The starting design was a nanobody directed at a DUF1905 domain-containing protein from Pseudomonadota, and it was modelled sitting across a largely aromatic face of that target, using all three CDR loops and part of its framework.

Target sequence: MRASIASSGTQSVYRFRAKLWRWSAGKTAWYFITLPAKVSREVRLVDAGPRRTGFGSLRVEVTLGSSTWQTSIFPSAPLKAYLLPVKAQVRKKEGLLEGRQMNVQLVVRRGG

Starting nanobody: QVQLQESGGGLEQAGDSLRLSCAASGLTGPVIAQGWFRQAPGKEREFVAYIDVILKGKYYTNSVKGRFTISRDNAKNTVYLQMNSLKPEDTAVYYCARREYLVDYDDDVEEDYWGQGTQVTVSS

Predicted starting complex, target first:
Amino acid sequence: MRASIASSGTQSVYRFRAKLWRWSAGKTAWYFITLPAKVSREVRLVDAGPRRTGFGSLRVEVTLGSSTWQTSIFPSAPLKAYLLPVKAQVRKKEGLLEGRQMNVQLVVRRGG
Amino acid sequence: QVQLQESGGGLEQAGDSLRLSCAASGLTGPVIAQGWFRQAPGKEREFVAYIDVILKGKYYTNSVKGRFTISRDNAKNTVYLQMNSLKPEDTAVYYCARREYLVDYDDDVEEDYWGQGTQVTVSS
Repeated sequence: MRASIASSGTQSVYRFRAKLWRWSAGKTAWYFITLPAKVSREVRLVDAGPRRTGFGSLRVEVTLGSSTWQTSIFPSAPLKAYLLPVKAQVRKKEGLLEGRQMNVQLVVRRGG
Repeated sequence: QVQLQESGGGLEQAGDSLRLSCAASGLTGPVIAQGWFRQAPGKEREFVAYIDVILKGKYYTNSVKGRFTISRDNAKNTVYLQMNSLKPEDTAVYYCARREYLVDYDDDVEEDYWGQGTQVTVSS
């Protein structure tokens, strides 16, 4: 579904199910969703094409439940996948729990 | 702001080893990745090696696997690239890079920081 795609560049919409997981470093805890392999390969082509000149990241619009926000997804070489951080405001509003399957929509903007 | 300073570059012969260092100083934020990139004359900068701090993994571009090792010394806030079995095609300016990421209440902010580079030249 592409009806609400932005005014600049080509946009792609991805829908998938994934689980929230938690990563801790000292007193700080961060929460991520791992994009499925197929989705990760597609967004990788948008992010870097054939060569990577930096770490890589891709700005996305994310929808989970009633929440929509903008964030970046990051490649993870160990997982061969992209990670989507989920901020505390969204986790609280949507009642998200570690390990729960969730429906995720990503809108990826392809800038010029 | 984070400042990165590379050191250890130089002129080597094929087969030799060299160790690059990248010291971080200044105000540092939460780090999620640290790595090395290189740029040969007339070419685009390319990825060499990186540490994924979140999953504690190390990743290398294919041309350096088995020859290069990336490591961290957290006490010295320094990242290293041990380069063994050097080849003429390793000749480049080597840049260290650090990705910091802050997820706050309203926004996510990512910042990539780059050093000024150190020259590595490998003669046959």

Residues are numbered sequentially along each chain, not by an antibody scheme, and belong to the binder unless assigned to the target. All structures and binding outcomes here were computed, and none was measured.

A33, F37, Y50, A97 and R99 surrounded target F55. P30 and I32 in CDR1 rested on target W30, while I54 in CDR2 met target W21, W23 and F32. CDR3 laid Y101 against target W30, F74 and P85, and added hydrogen bonds from D106, D108 and E110.

The first variant was V53A+A97L. V53 in CDR2 had only grazed target W23, and A97, at the base of CDR3, had lain against target F55. The variant's predicted affinity was far lower than the starting design's. No reliable binding pose emerged. Leucine may have been too bulky for the space beside target F55, although V53A could also have contributed.

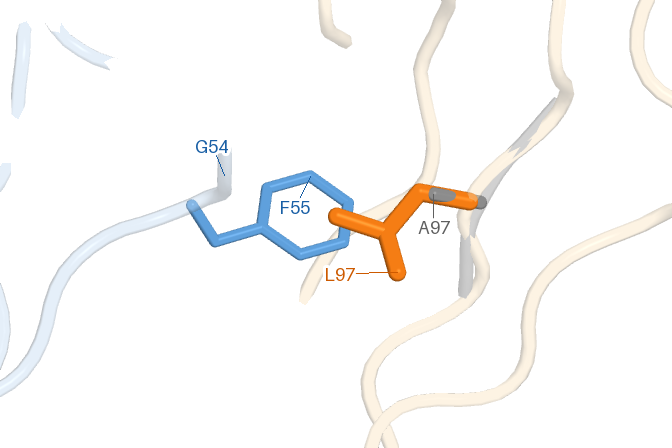
A97L near target G54 and F55, with the variant laid onto the earlier pose; close-ups show old side chains in gray, new ones in orange and target residues in blue. The close-ups each come from a single predicted structure, whose polar contacts are dashed; some don't hold up in repeat predictions, and the text doesn't count them.

I32M changed the CDR1 isoleucine that had touched target W30. It was predicted to be favorable for binding. Methionine contacted target F74 instead, probably because its longer, flexible chain could reach that ring and adapt to it. This became the best design so far.

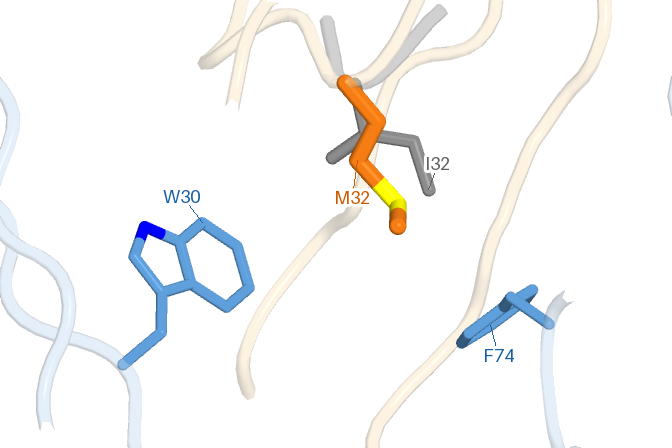
I32M with target W30 and F74.

R99G+Y101L altered two CDR3 residues. R99 had lain against target F55 and F74 and hydrogen-bonded to the backbone of target G56, while Y101 had covered target W30, F32, F74 and P85. The binder with this pair was a far weaker predicted hit than the best design so far. Glycine made little contact, and leucine left target W30 while picking up target S72 and I73. The pose shifted, and F37 and R45 lost their hold on target T53. Removing the side chain at 99 plausibly left a gap beside the target's rings.

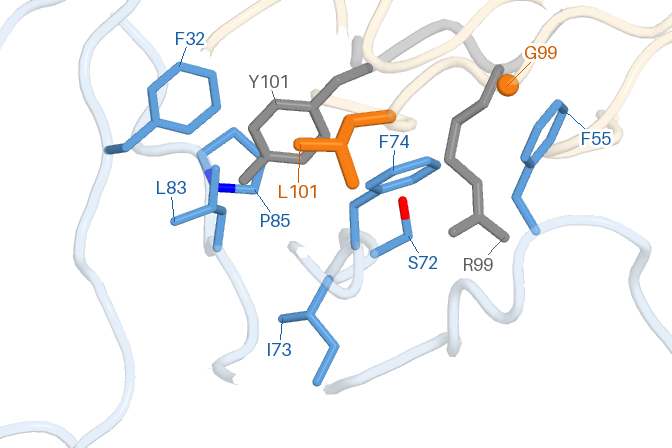
R99G+Y101L with target F32, F55, S72, I73, F74, L83 and P85, the old binder laid onto the new pose.

A97I+Y101V replaced the alanine beside target F55 and the tyrosine spanning target W30, F32, F74 and P85. Modelled affinity fell far below that of the best design so far, and the binder could not be placed with confidence. Both enlargements of A97 had now accompanied a lost pose, suggesting a tight space, though neither was tested alone.

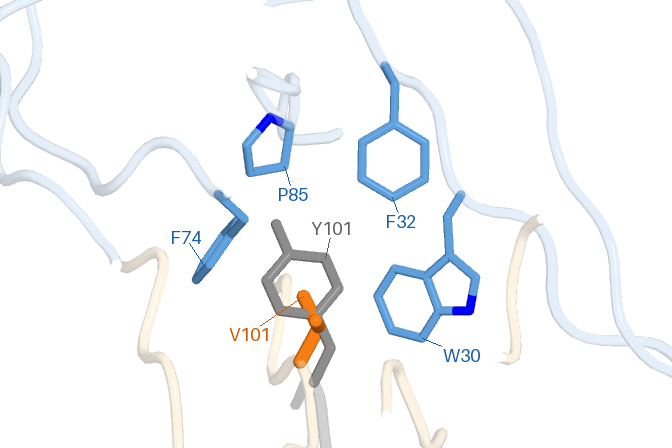
Y101V with target W30, F32, F74 and P85.

R99H+Y105E exchanged the arginine at target F55, G56 and F74, along with a CDR3 tyrosine that had touched target A88 and Q89. The pair was predicted to be strongly unfavorable for binding. Histidine kept both aromatic contacts without the backbone hydrogen bond, glutamate only brushed target K87, and F37 and R45 again let go of target T53. The lost bond, the lost tyrosine contacts or extra charge in an already acidic loop could each have mattered.

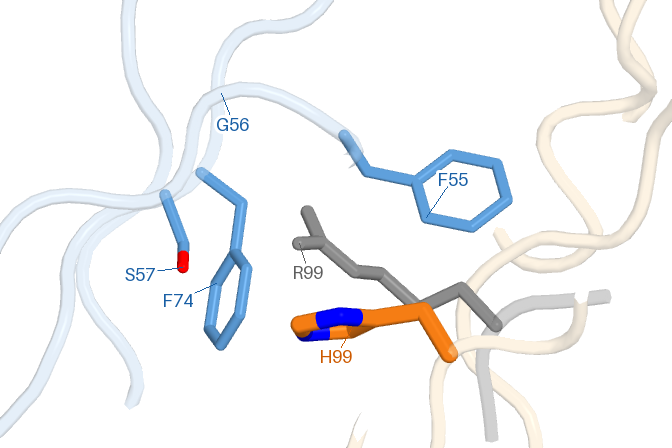
R99H with target F55, G56, S57 and F74.

I54F changed the CDR2 residue that sat against target W23 and F32 and made a backbone hydrogen bond to the former. This binder was a weaker predicted hit than the best design so far. Phenylalanine kept those interactions and added target W21 and L83, so the contacts did not explain the decline. Touching more residues need not mean fitting them better.

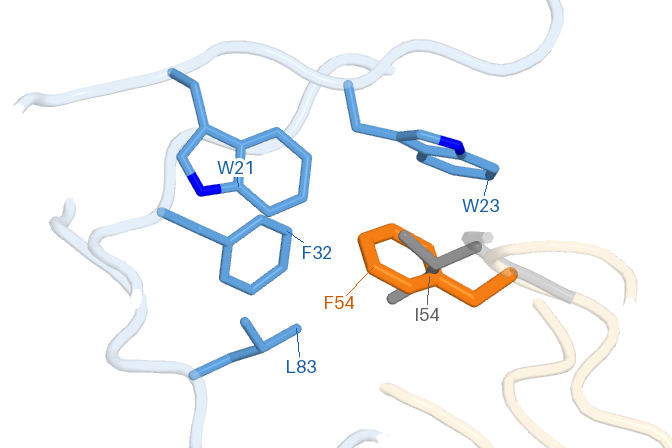
I54F with target W21, W23, F32 and L83.

R99V, on its own, replaced the arginine that had met target F55 and F74 and bonded to target G56. Predicted affinity was far lower than that of the best design so far, with no dependable pose. Short, branched valine probably could not span the two rings, and its side chain offered no hydrogen bond.

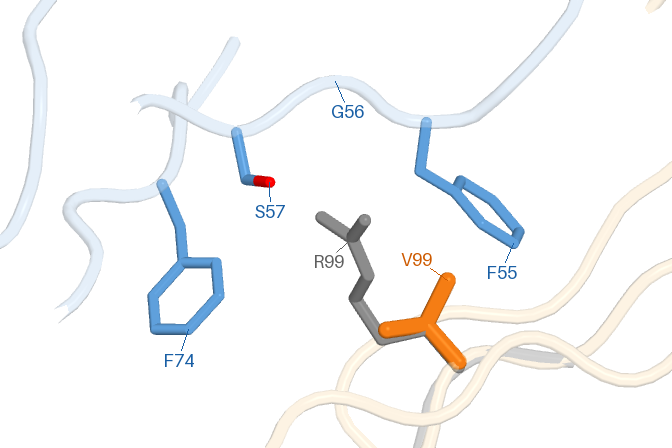
R99V with target F55, G56, S57 and F74, the variant laid onto the earlier pose.

I54V shortened the isoleucine at target W23 and F32 by one carbon. It was computed to be unfavorable for binding. Valine kept the same partners and the backbone bond; elsewhere, D107 gained target Q70 and V103 lost target W30. With both a larger and a smaller residue faring worse, isoleucine appeared to suit the shape of this site.

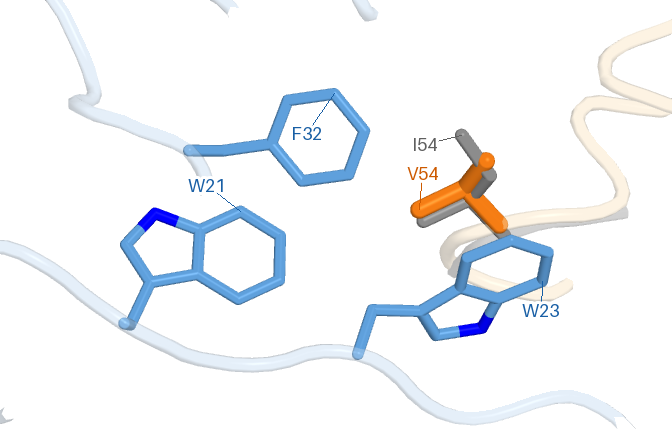
I54V with target W21, W23 and F32.

Y59F+R98L changed a CDR2 tyrosine resting on target A77 and P78 and a CDR3 arginine that skimmed target F55. The resulting binder was a weaker modelled hit than the best design so far. Both new residues kept the old contacts, leaving no visible cause. R98 might have helped to shape CDR3, but the pair could not establish that.

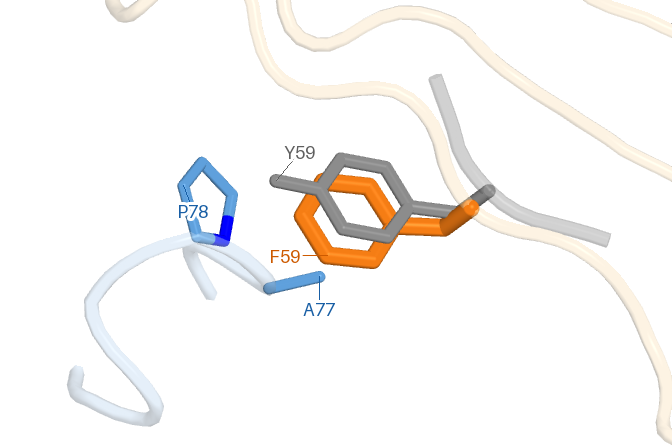
Y59F with target A77 and P78.

M32T+R98K replaced the methionine on target F74 and the arginine at the fringe of target F55. The variant's expected affinity was far below that of the best design so far. Lysine remained marginal, while threonine touched target W23 and no longer reached target F74. That fitted a need for length at position 32, although the lysine may have shared responsibility.

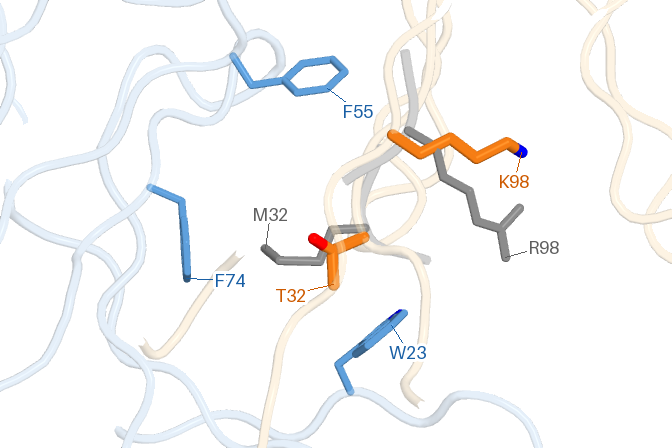
M32T+R98K with target W23, F55 and F74.

Y101I+L102T changed the tyrosine on target W30, F32, F74 and P85 and a neighboring leucine that had no consistent partner. The pair was predicted to be roughly neutral for binding and was not carried forward. Isoleucine retained only target F74, and threonine found no lasting contact. The tyrosine's broad coverage was therefore apparently dispensable here, which cautioned against blaming the earlier losses on position 101 alone.

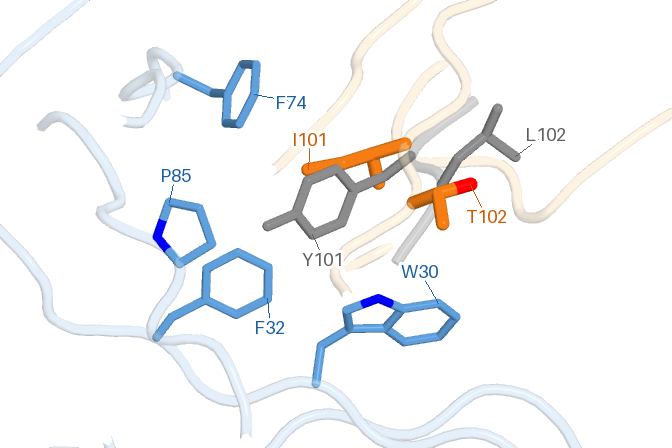
Y101I+L102T with target W30, F32, F74 and P85.

P30L+Y59L replaced the CDR1 proline on target W30 and the tyrosine on target A77 and P78. The binder carrying both was a far stronger predicted hit and became the best design so far. L30 reached target W23, W30 and F32, whereas L59 had no regular contact. M32 also gained target F32 and I54 gained target L83, although R45 lost its bond to target T53. Leucine nestling among the aromatic rings was the likelier source of the gain, but neither substitution was isolated.

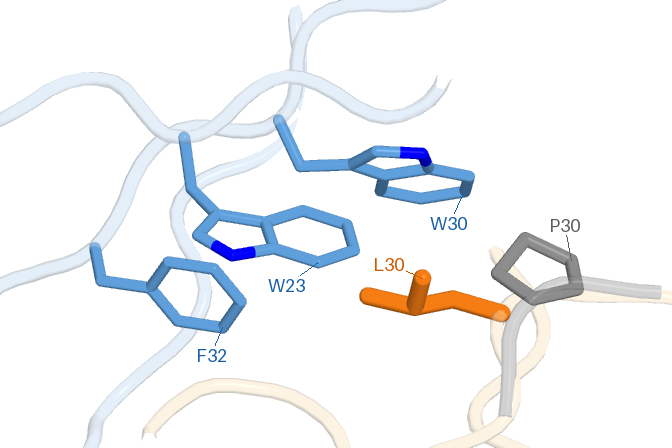
P30L with target W23, W30 and F32, the old binder laid onto the new pose.

D52L+D107L exchanged two aspartates: D52 in CDR2 had hydrogen-bonded to target S76, and D107 in CDR3 to the backbone of target Q70. Predicted affinity was far lower than that of the best design so far. Both bonds disappeared, L52 merely brushed target P75, and L107 had no stable partner. Bonds from R99 to target S57 and D104 to target K87 also went. These sites seemed to need polar groups that leucine could not supply.

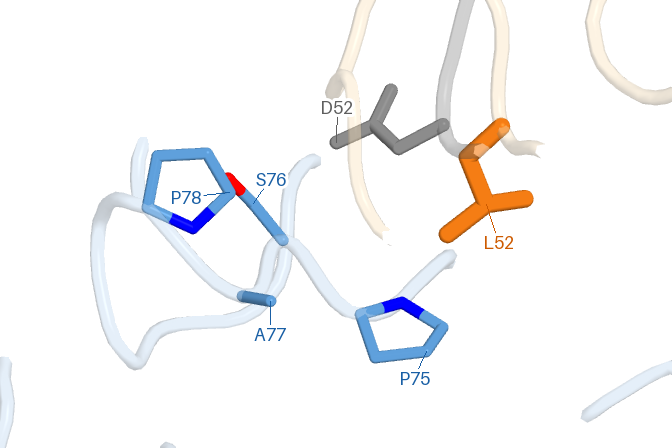
D52L with target P75, S76, A77 and P78.

R99H+D104G changed the arginine, which now lay on target F55 and F74 and bonded to target S57, and a CDR3 aspartate whose backbone bonded to target K87. The pair was predicted to be favorable for binding and gave the new best design so far. Histidine kept both ring contacts and the hydrogen bond, and also settled against target S57. Glycine preserved the backbone bond, which required no side chain, and may have eased strain or charge repulsion in the loop. R99H had earlier appeared in a much poorer variant, so its partner substitution or the intervening changes probably mattered.

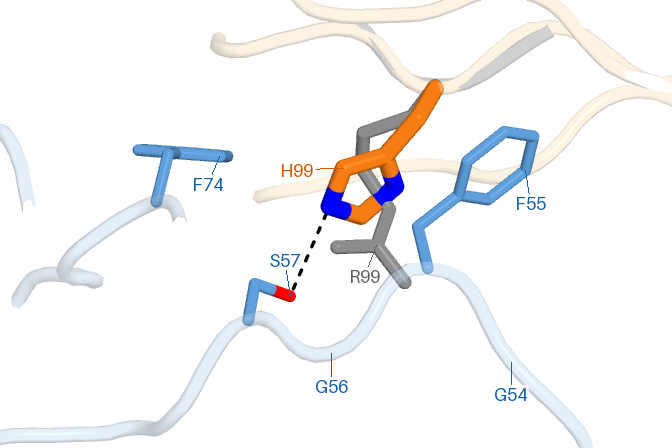
R99H with target G54, F55, G56, S57 and F74.

L59K+D108E altered a leucine that grazed target R52 and a highly connected CDR3 aspartate. D108 had hydrogen-bonded to target R59, W69, Q70 and T71 and formed a salt bridge with target K87. This binder was a far weaker computed hit than the best design so far. Lysine found no firm partner. Glutamate kept the salt bridge but lost the bonds to target W69 and Q70, and G104, D106 and D107 lost bonds too. One extra carbon may have pushed this stretch of the loop out of register.

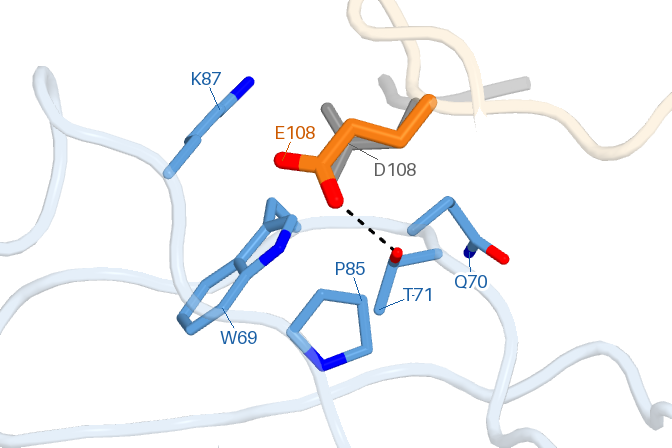
D108E with target W69, Q70, T71, P85 and K87.

L59S+D108P revisited the same peripheral leucine and the aspartate linking target R59, W69, Q70, T71 and K87. Modelled affinity was far lower than that of the best design so far. Serine only skimmed target A77. Proline still touched target K87 but made none of the polar interactions, and H99 lost its bond to target S57. Lacking both a carboxylate and a backbone NH, proline was the more probable cause.

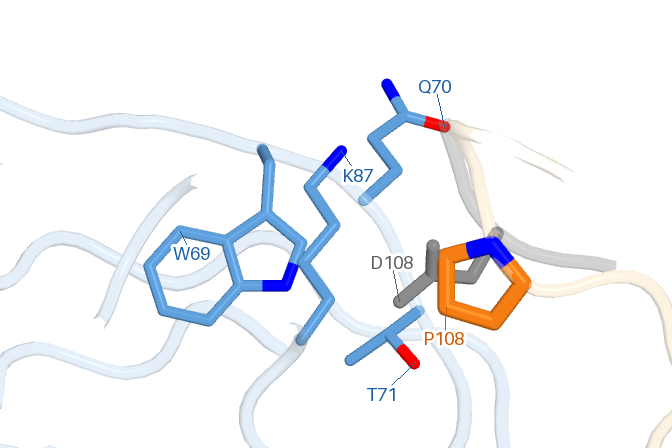
D108P with target W69, Q70, T71 and K87.

Y105I replaced a tyrosine that by now made only light contact with target K87 and Q89. It was predicted to be about neutral for binding and was not kept. I105 made a backbone hydrogen bond to target Q89 without evident benefit, suggesting that this edge of the interface contributed little at this stage.

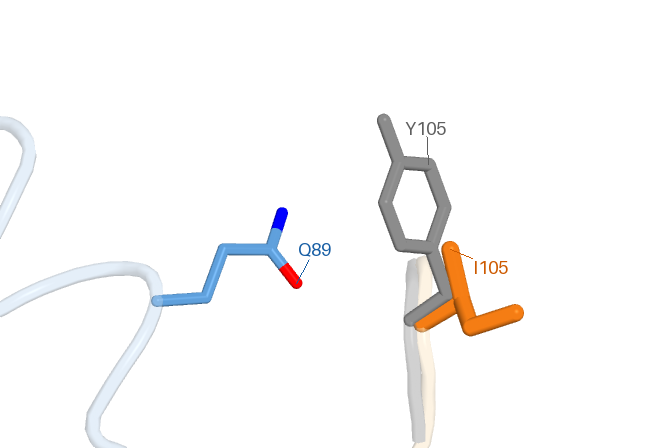
Y105I with target Q89.

Y101V+D112W changed the tyrosine on target W30, F74 and P85 and a CDR3 aspartate just touching target F55. The binder with this pair was a far weaker predicted hit than the best design so far. Valine kept only target F74, and tryptophan pressed against target G54 and F55. Meanwhile, A97 lost target F55, L30 lost target W23, and D52 lost its bond to target S76. Since isoleucine at 101 had been tolerated with equally little contact, crowding by tryptophan was plausible, though valine could not be cleared.

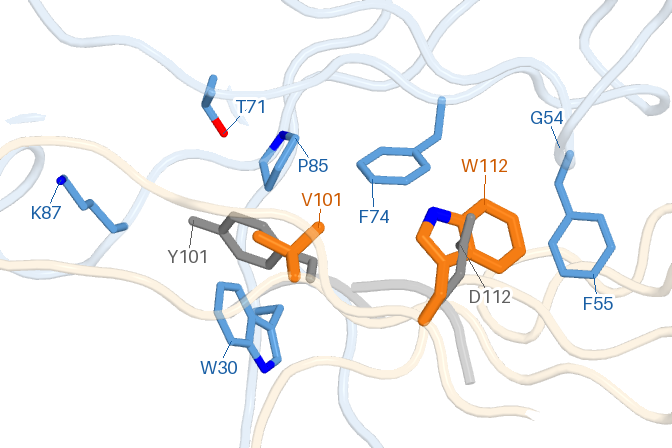
Y101V+D112W with target W30, G54, F55, T71, F74, P85 and K87.

G35V added a side chain at a CDR1 position that had scarcely reached target F55. The variant's predicted affinity was lower than that of the best design so far. Valine contacted the ring, but F37 and Y50 both lost it, and new hydrogen bonds elsewhere did not compensate. Valine apparently intruded on the space that held target F55.

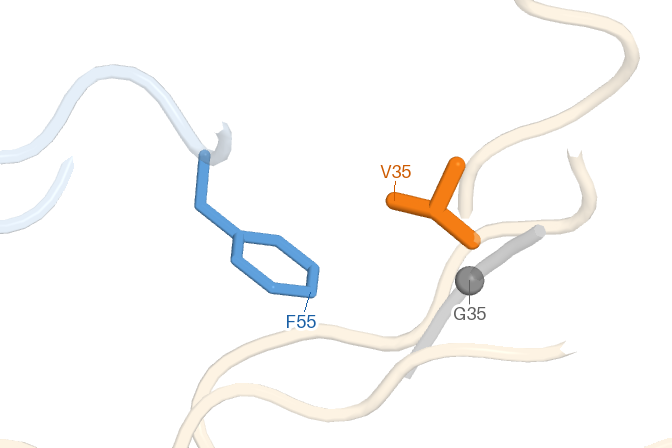
G35V with target F55.

The best design overall was the R99H+D104G variant, which also carried I32M and P30L+Y59L. It had a confidently modelled interface and was predicted to bind far better than the starting design.

Final nanobody: QVQLQESGGGLEQAGDSLRLSCAASGLTGLVMAQGWFRQAPGKEREFVAYIDVILKGKLYTNSVKGRFTISRDNAKNTVYLQMNSLKPEDTAVYYCARHEYLVGYDDDVEEDYWGQGTQVTVSS

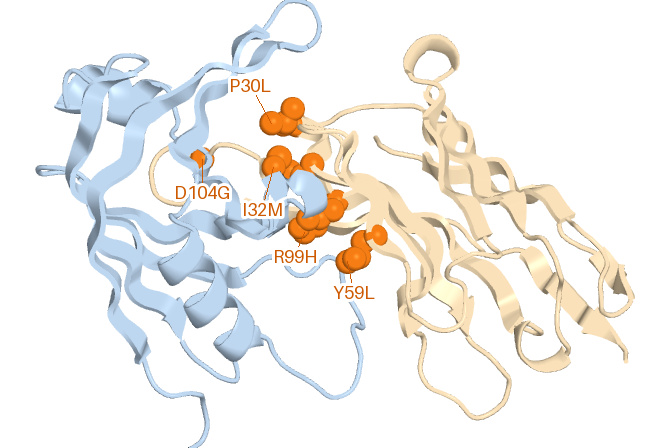
The whole final complex, with the target in pale blue, the binder in pale orange and the side chains that differ from the start as orange spheres.

For this target, the predictions favor well-fitted hydrophobic side chains on the aromatic patch of target W23, W30, F32 and F74: leucine at 30, methionine at 32 and isoleucine at 54. Tyrosine at 101 also covers this patch, though isoleucine was tolerated in one pair. Target F55 appears to want a pocket lined by F37 and Y50, with small residues left at 35 and 97. Position 99 is best served by a side chain, such as histidine or arginine, that can meet both target F55 and F74 while making a hydrogen bond.

Around this core, the predictions favor keeping the polar contacts: D52 to target S76, D107 to target Q70, E110 to target S57 and S72, and especially D108 to target W69, T71 and K87. Position 104 can make its backbone bond with glycine alone. The changes to avoid are added bulk around target F55, valine or glycine at 99, a larger or smaller residue at 54, and replacement of the aspartates at 52, 107 and 108, bearing in mind that several of these were seen only in pairs.